The target was DNA primase from Alistipes, possibly a single domain of it.

Target sequence: MNILNTISIKNYLTEMNIHPVKHYGYYGMYYSPLREDRNASFKVDYTKNLWRDFGTNEGGTLIDLIMHMEHCSFHEAASKLEEKYTGM

Starting nanobody, numbered sequentially along its chain: EVQLVESGGGVVQPGGSLRLSCAASGFTFDEYMMSWVRQAPGKGPEWVSSIDADGDIIMYADSVKGRFTISRDNSKNTLYLQMNSLRPEDTALYYCAKDPTFDLYGRRSSQGTLVTVSS

Computed backbone of the complex, before any changes:
């Protein structure tokens, strides 16, 4: 497993002031950070540390989420995480 | 052991209706998001609808929105799919899935129920 993908998606979103509309024990539902979302159709599975946007049917790891949010490559996303979390 | 048993499929003419049921056991049903997935002959699985653990958040694929209604009865550990205005393109094996974040591409955990829409 890539160690960068063990960084919590929940905490990453919280740092960006993105909070769930509803929170359950193992997952939360959000308005999608990837699009104009009028329904809480973006799921984060906190146990598996994976996300899925039911509006676009895309999903993945934290690195994949950053790629979508920042419109950047895998290596750029991984580098940003590495600098942010391993430099601390 | 997680078990999911679907029922209610059959043969129906275009424009008809069917109601599918999914009886669940072996897990705490009311703690999990549940989904319906379908697989047409010769195609990969297609997500149809999801409903959150307490039934408040409901999502549909564009292809079924307005025609299908997902629901659950947590007291009976049962998931439902009411299918109206059925079309030949809805012909598929329908199955329910527990916590389907990435299960669309994995093994089907149940046998499903066949829906055939033909004139």
């Amino acid at each position: 497993m890539n160690i960068l993908n063990t960084i919590s998606i929940k905490n990453y979103l919280t740092e960006m002031n993105i909070h769930p509309v509803k929170h359950y024990g193992y997952y939360g539902m959000y308005y999608s950070p990837l699009r104009e979302d009028r329904n809480a159709s973006f799921k984060v599975d906190y146990t598996k540390n994976l996300w899925r946007d039911f509006g676009t049917n895309e999903g993945g790891t934290l690195i994949d989420l950053i790629m979508h949010m920042e419109h950047c490559s895998f290596h750029e996303a991984a580098s940003k995480l590495e600098e942010k979390y391993t430099g601390m | 052991e997680v078990q999911l048993v679907e029922s209610g499929g059959g043969v129906v003419q275009p424009g008809g209706s069917l109601r599918l049921s999914c009886a669940a056991s072996g897990f705490t049903f009311d703690e999990y998001m549940m989904s319906w997935v379908r697989q047409a002959p010769g195609k990969g699985p297609e997500w149809v609808s999801s409903i959150d653990a307490d039934g408040d958040i409901i999502m549909y694929a564009d292809s079924v929105k307005g025609r299908f209604t997902i629901s659950r009865d947590n007291s009976k550990n049962t998931l439902y799919l009411q299918m109206n205005s059925l079309r030949p393109e809805d012909t598929a094996l329908y199955y329910c899935a527990k916590d389907p974040t990435f299960d669309l591409y994995g093994r089907r955990s149940s046998q499903g129920t066949l829906v055939t829409v033909s004139s």

Every structure and binding outcome described here was computed rather than measured.

The first step made the swaps Met33Phe/Pro100Glu/Arg107Glu in the binder. Met33 had lain against the target's Tyr27, Met29, Lys43 and Phe54, with a backbone hydrogen bond to its Tyr26. Pro100 had a backbone hydrogen bond to target Arg52, and Arg107 had no stable contact. The swaps were predicted to leave a stronger binder, which became the incumbent, the design on which further swaps were made. Phe33 kept all of the methionine's partners, while neither glutamate settled against the target. Binder Asp52 gained contact with target Tyr27, and binder Thr101 lost a hydrogen bond to target Lys43. A ring may have suited this largely aromatic patch, though the credit could not be divided among the swaps.

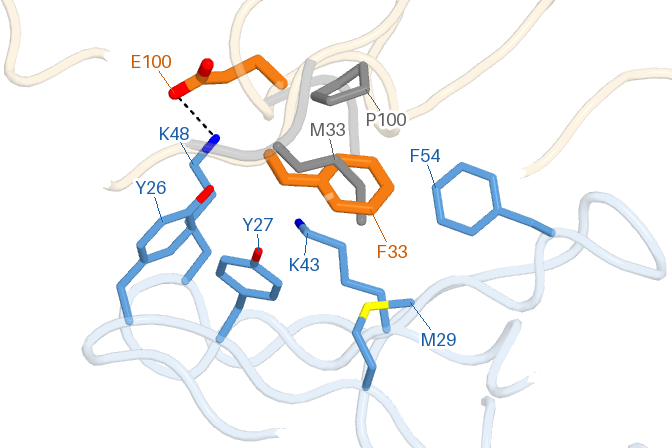
Met33Phe and Pro100Glu with target Tyr26, Tyr27, Met29, Lys43 and Phe54, showing old side chains in gray, new ones in orange and target residues in blue. Throughout, dashed lines are the polar contacts of just the one model drawn; the text counts only contacts that most of the models share.

Next came Tyr32Glu/Phe33Glu/Asp54Thr. Tyr32 had rested on target Tyr26 and Phe33 on the aromatic patch, while Asp54 had a salt bridge to target Lys22 and a hydrogen bond to target Tyr24. Carrying these swaps, the binder was predicted to be far weaker than the incumbent. It could not be placed reliably on the target, perhaps because two packing rings had become charged groups that are costly to bury.

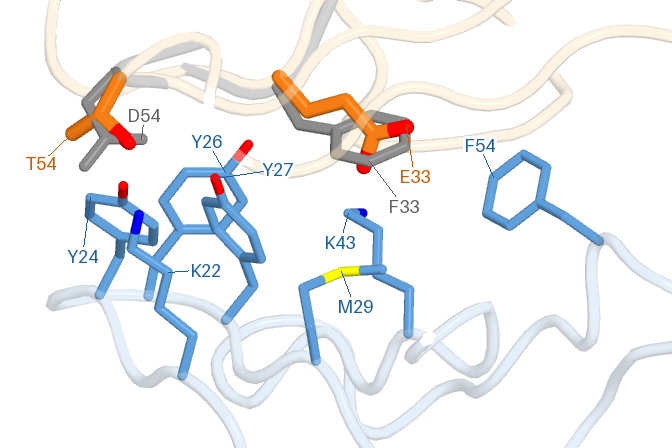
Phe33Glu and Asp54Thr laid onto the earlier pose, with target Lys22, Tyr24, Tyr27 and Phe54.

In Ala53Gln/Asp56Glu/Ile57Ala, the alanine had touched target Tyr24 and Tyr27, the aspartate had paired with target Lys22, and the isoleucine had leaned on target Lys22 and Met29. This form performed worse than the incumbent in the predictions. Gln53 still met both tyrosines and Glu56 kept the salt bridge, but Ala57 had no lasting contact, and binder Phe33 came off target Met29. Lost nonpolar packing was a plausible cause.

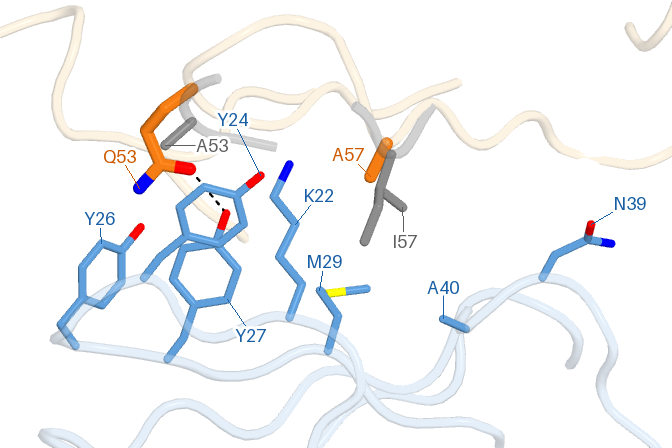
Ala53Gln and Ile57Ala with target Lys22, Tyr24, Tyr27 and Met29.

Phe33Arg/Ser50Thr/Asp99Ser changed the ring on the aromatic patch, a serine that grazed target Phe54, and an aspartate that hydrogen-bonded to target Tyr26 and paired with target Lys43. The swaps were expected to leave a much weaker binder. No dependable binding geometry emerged. Putting a positive charge near that lysine while removing its acidic partner may have been responsible.

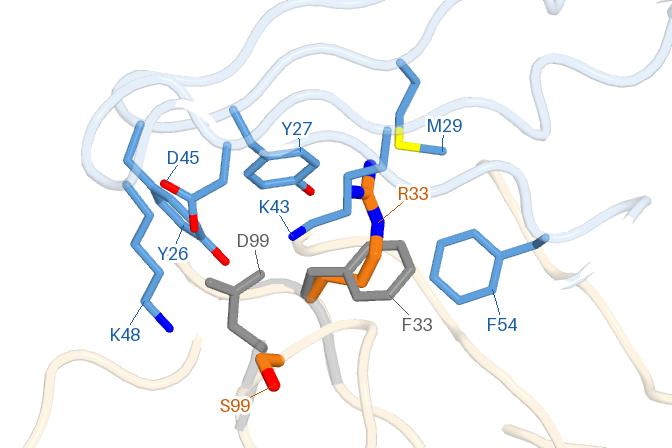
Phe33Arg and Asp99Ser laid onto the earlier pose, with target Tyr26, Lys43, Asp45 and Phe54.

The following step was Ala53Trp/Asp54Glu/Met59Phe. Ala53 had sat by target Tyr24 and Tyr27, Asp54 had bonded to target Lys22 and Tyr24, and Met59 had covered target Met29, Ser41 and Phe54. With these swaps, the binder was modelled as weaker than the incumbent. Trp53 and Phe59 kept the same neighbours, but Glu54 only brushed the lysine, and binder Phe33, Asp52 and Ile57 each lost some packing. The longer acid or the added bulk probably disturbed a close fit.

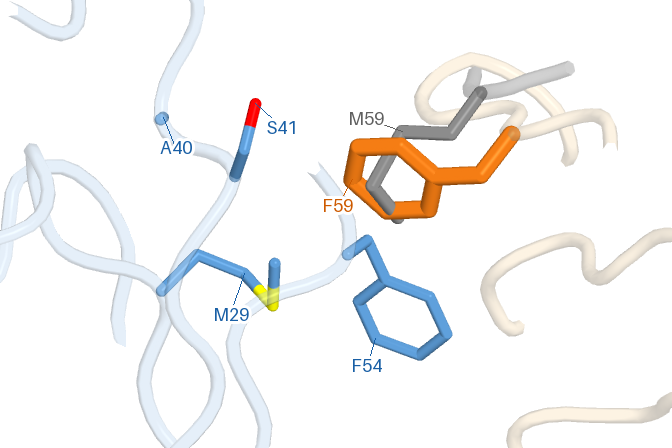
Met59Phe with target Met29, Ala40, Ser41 and Phe54.

Asp52Asn/Asp56Trp/Phe102Tyr replaced two aspartates that had formed salt bridges with target Lys22, along with a ring that had rested on target Arg52. Asp52 had also hydrogen-bonded to target Tyr24. This form was computed to perform far worse than the incumbent, and its position on the target was uncertain. Removing two of the three acids around the lysine was a likely reason.

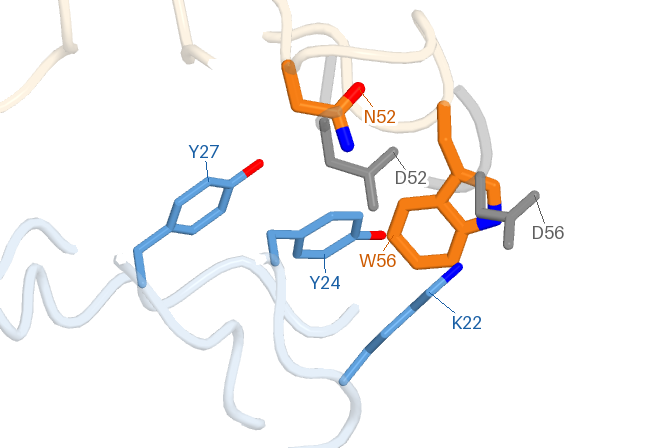
Asp52Asn and Asp56Trp with target Lys22, Tyr24 and Tyr27.

Phe33Asn/Ser50Glu/Thr101Asn altered the ring on the aromatic patch and two light contacts, Ser50 with target Phe54 and Thr101 with target Arg52. Swapping these in was predicted to weaken binding greatly. No trustworthy complex resulted, possibly because an amide and an acid were poor partners for the nonpolar surface around target Phe54.

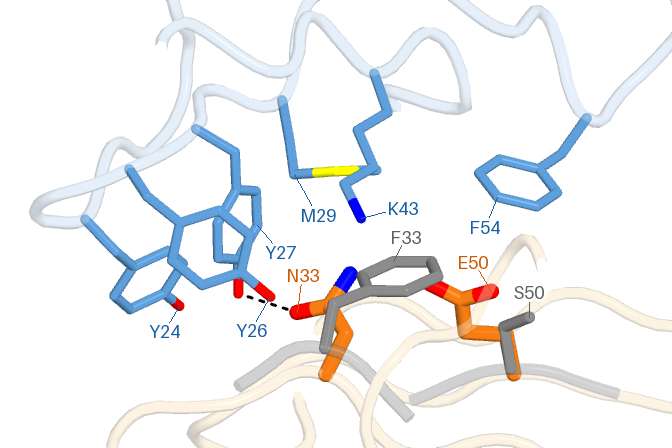
Phe33Asn and Ser50Glu with target Tyr27, Met29, Lys43 and Phe54.

Asp56Ser changed just one of the acids paired with target Lys22. Carrying it, the binder was predicted to be about as strong as the incumbent, and the swap was not kept. Ser56 hydrogen-bonded to the lysine, while binder Asp52 lost its salt bridge there. A neutral polar contact apparently sufficed at position 56.

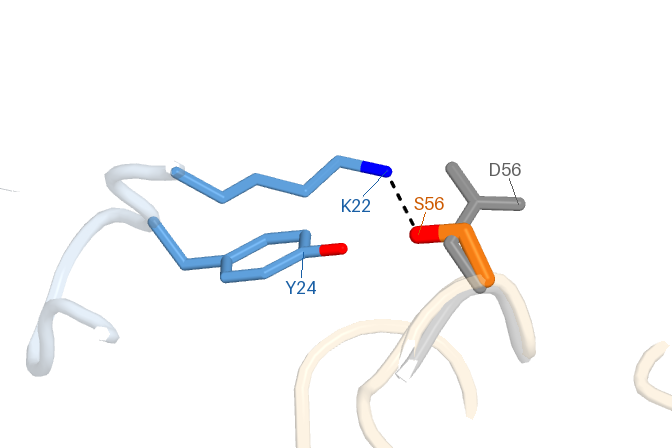
Asp56Ser with target Lys22 and Tyr24.

Then came Asp52Tyr/Ala53Phe/Glu100Tyr. Asp52 had paired with target Lys22 and, like Ala53, had touched target Tyr24 and Tyr27, whereas Glu100 had no regular partner. In the modelling, this form fared much worse than the incumbent and found no convincing placement. Two adjacent new rings may have crowded the target's tyrosines, besides costing a salt bridge.

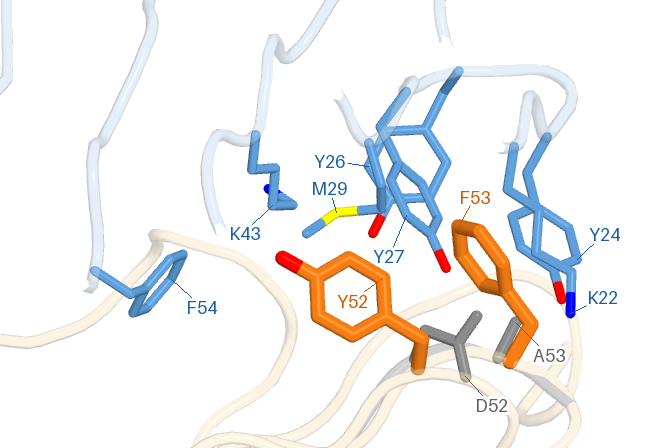
Asp52Tyr and Ala53Phe laid onto the earlier pose, with target Lys22, Tyr24 and Tyr27.

Ser50Lys/Asp52Gly/Asp56Tyr replaced the serine beside target Phe54 and two acidic partners of target Lys22. The swaps were expected to leave a far weaker binder. Its contacts could not be established, but losing two negative charges and adding a positive one was probably a poor match for a site bearing several lysines.

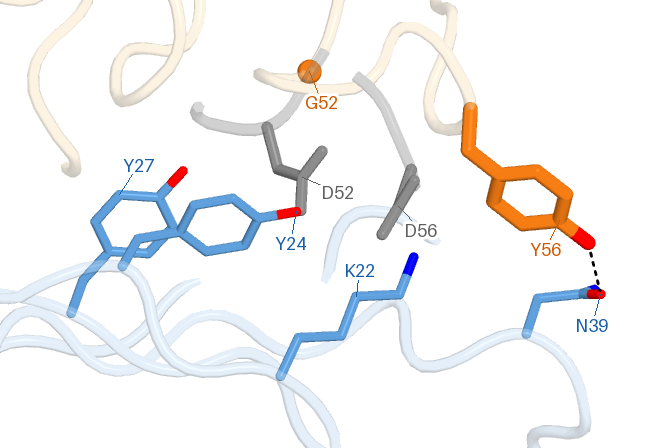
Asp52Gly and Asp56Tyr with target Lys22, Tyr24, Tyr27 and Asn39.

In Asp52Glu/Ala53Phe/Asp54Gly, all three old residues had touched target Tyr24, and both aspartates had paired with target Lys22. So changed, the binder was computed to be much weaker than the incumbent, with no well-defined position on the target. Keeping a charge at 52 was not enough, perhaps because the loop also needed a compact shape and the acid at 54.

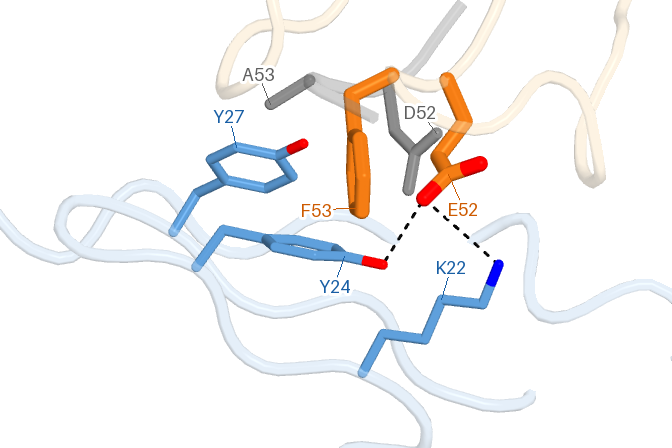
Asp52Glu and Ala53Phe with target Lys22, Tyr24 and Tyr27.

Asp54Val was made alone, at an aspartate that had paired with target Lys22 and had both lain against and hydrogen-bonded to target Tyr24. The valine form was predicted to perform worse than the incumbent. It still touched the tyrosine but made neither polar bond, suggesting that those bonds were what made the aspartate useful.

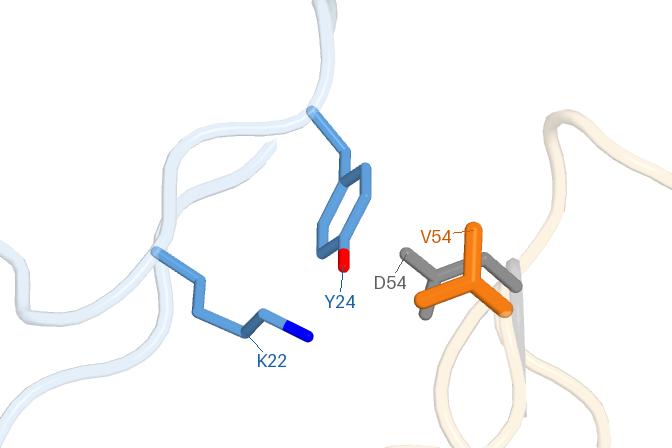
Asp54Val with target Lys22 and Tyr24.

Glu31Leu changed a residue that had only skimmed target Tyr26 and Tyr27. The swap was expected to leave a roughly equal binder and was not carried forward. Leucine made the same glancing contacts, so side-chain chemistry seemed to matter little at this edge.

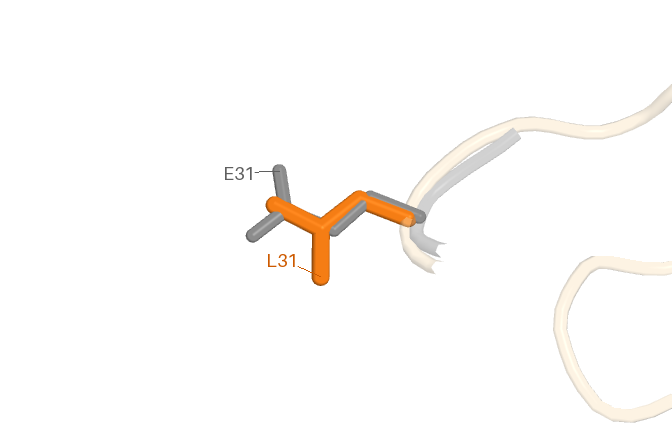
Glu31Leu on the binder, with no target residue near enough to draw.

Ser50Ile enlarged the serine that had just reached target Phe54. Carrying it, the binder was modelled as weaker than the incumbent. Isoleucine did press against the target's ring, so the contacts did not explain the decline. An extra contact was no guarantee of improvement.

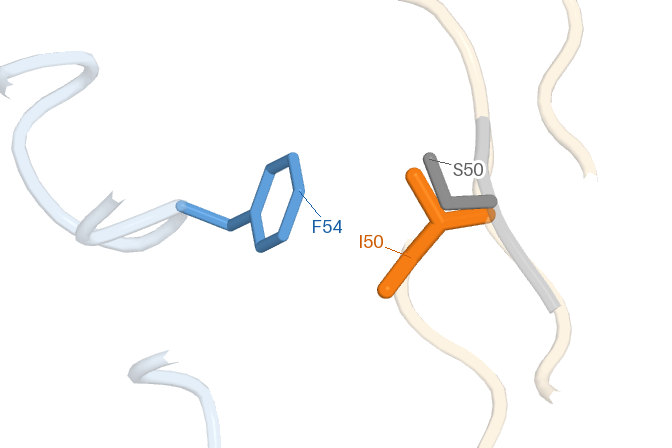
Ser50Ile with target Phe54.

Phe33Trp/Ser50Leu/Ala53Trp enlarged three residues, which had faced the target's aromatic patch, its Phe54, and its Tyr24 and Tyr27, respectively. This form performed far worse than the incumbent in the predictions and could not be positioned with confidence. Although nonpolar groups generally suit aromatic surfaces, there may have been no room for so much bulk.

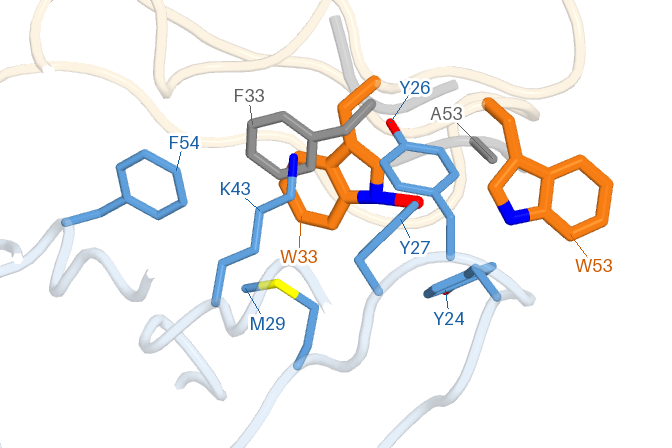
Phe33Trp and Ala53Trp with target Tyr24, Tyr27, Met29 and Phe54.

The next step was Tyr32Ile/Ala53Gly/Asp56Glu. Tyr32 had rested on target Tyr26, Ala53 had touched target Tyr24 with a backbone hydrogen bond to target Tyr27, and Asp56 had paired with target Lys22. The swaps were predicted to leave a stronger binder, and all three passed into the new incumbent. Ile32 and Glu56 kept their partners, and Gly53 made backbone hydrogen bonds to both target Tyr24 and Tyr27. Binder Glu31 also engaged those tyrosines, and binder Ile57 reached target Ala40, although binder Asp52 and Asp54 lost some packing. Glycine may have let the loop settle closer, but its effect was not isolated.

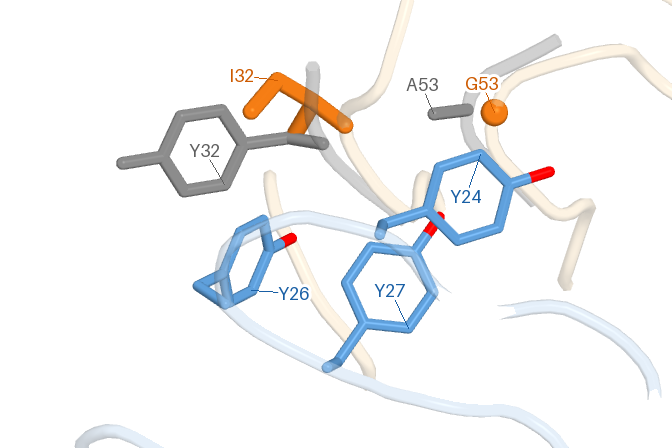
Ala53Gly and Tyr32Ile with target Tyr24, Tyr26 and Tyr27.

Ile58Lys changed a residue that had no persistent contact with the target. Carrying it, the binder was predicted to be stronger than the incumbent and took its place. The lysine merely brushed target Asn39, too little to explain the gain.

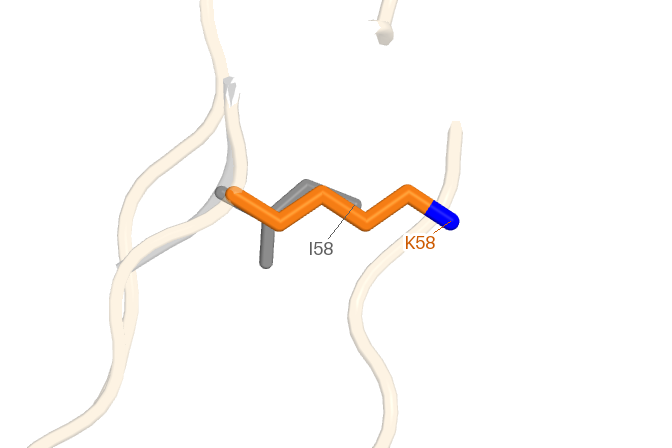
Ile58Lys on the binder, with no target residue close enough to show.

Gly106Ala added a methyl group at another position without a steady target partner. This form was computed to perform on a par with the incumbent, which kept its glycine. Alanine found no partner either, consistent with a position outside the interface.

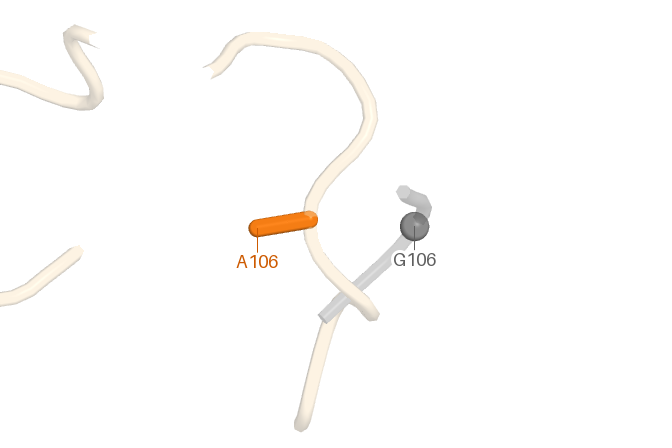
Gly106Ala with the old binder laid onto the new pose and no target residue within drawing range.

Phe33Leu replaced the ring that had spanned target Tyr27, Met29, Lys43 and Phe54. The swap was expected to leave a weaker binder, and the incumbent stood. Leu33 kept the backbone hydrogen bond to target Tyr26, added one to target Tyr27 and still lay against that tyrosine and target Met29. It no longer reached target Lys43 or Phe54, suggesting that the ring's value lay in covering the whole patch.

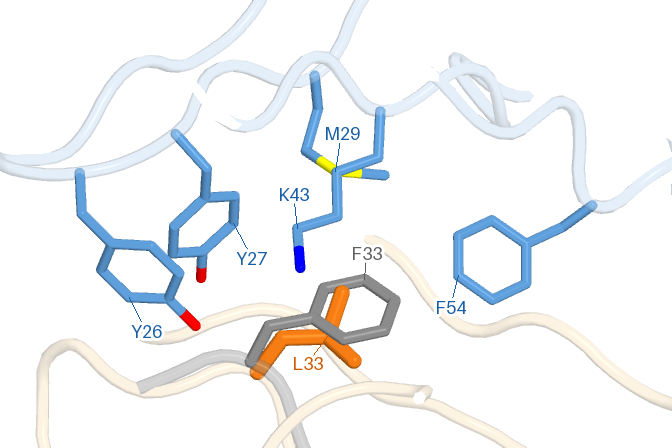
Phe33Leu with target Tyr26, Tyr27, Met29, Lys43 and Phe54.

The best design overall carried Tyr32Ile/Met33Phe/Ala53Gly/Asp56Glu/Ile58Lys/Pro100Glu/Arg107Glu. It was predicted to be a far better binder than the starting nanobody, with moderate confidence in the modelled interface.

Final sequence: EVQLVESGGGVVQPGGSLRLSCAASGFTFDEIFMSWVRQAPGKGPEWVSSIDGDGEIKMYADSVKGRFTISRDNSKNTLYLQMNSLRPEDTALYYCAKDETFDLYGERSSQGTLVTVSS

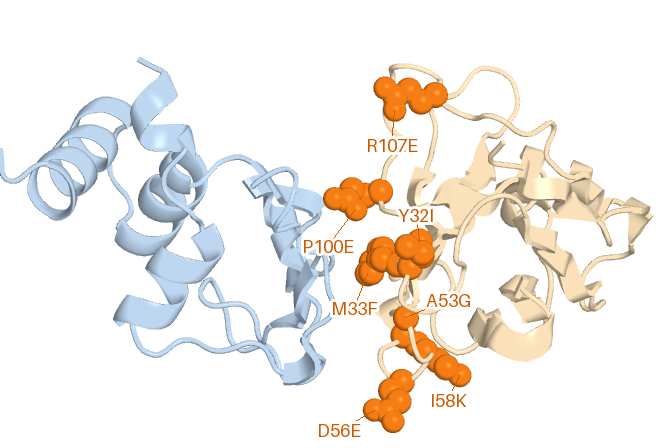
The whole final complex, with the target in pale blue, the binder in pale orange and side chains that differ from the start as orange spheres.

The predictions favored a binder with fitted nonpolar packing flanked by acids facing the target's lysines. Binder Phe33 covered target Tyr27, Met29, Lys43 and Phe54. Leucine fell short there, and every combination with a polar residue, a charge or tryptophan at 33 fared far worse. Binder Trp47, Ile57 and Met59 extended the packing around target Met29 and Phe54, while binder Ile32 and Phe102 rested on target Tyr26 and Arg52, respectively.

Around target Lys22 and Tyr24, the predictions favored aspartates at binder positions 52 and 54 with a very small residue between them, though of these three positions only 54 was tested alone. Position 56 was more forgiving, accommodating aspartate, glutamate or serine. Target Lys43 was paired with binder Asp99 and, in the final model, with binder Glu100 as well. Lysine was preferred at binder position 58 for reasons the contacts left unclear. The changes to avoid, by these predictions, were enlarging the binder's Ser50 and removing its Asp54, and, on the weaker evidence of combined swaps, replacing its Asp52, adding bulk at 53 or trimming its Ile57.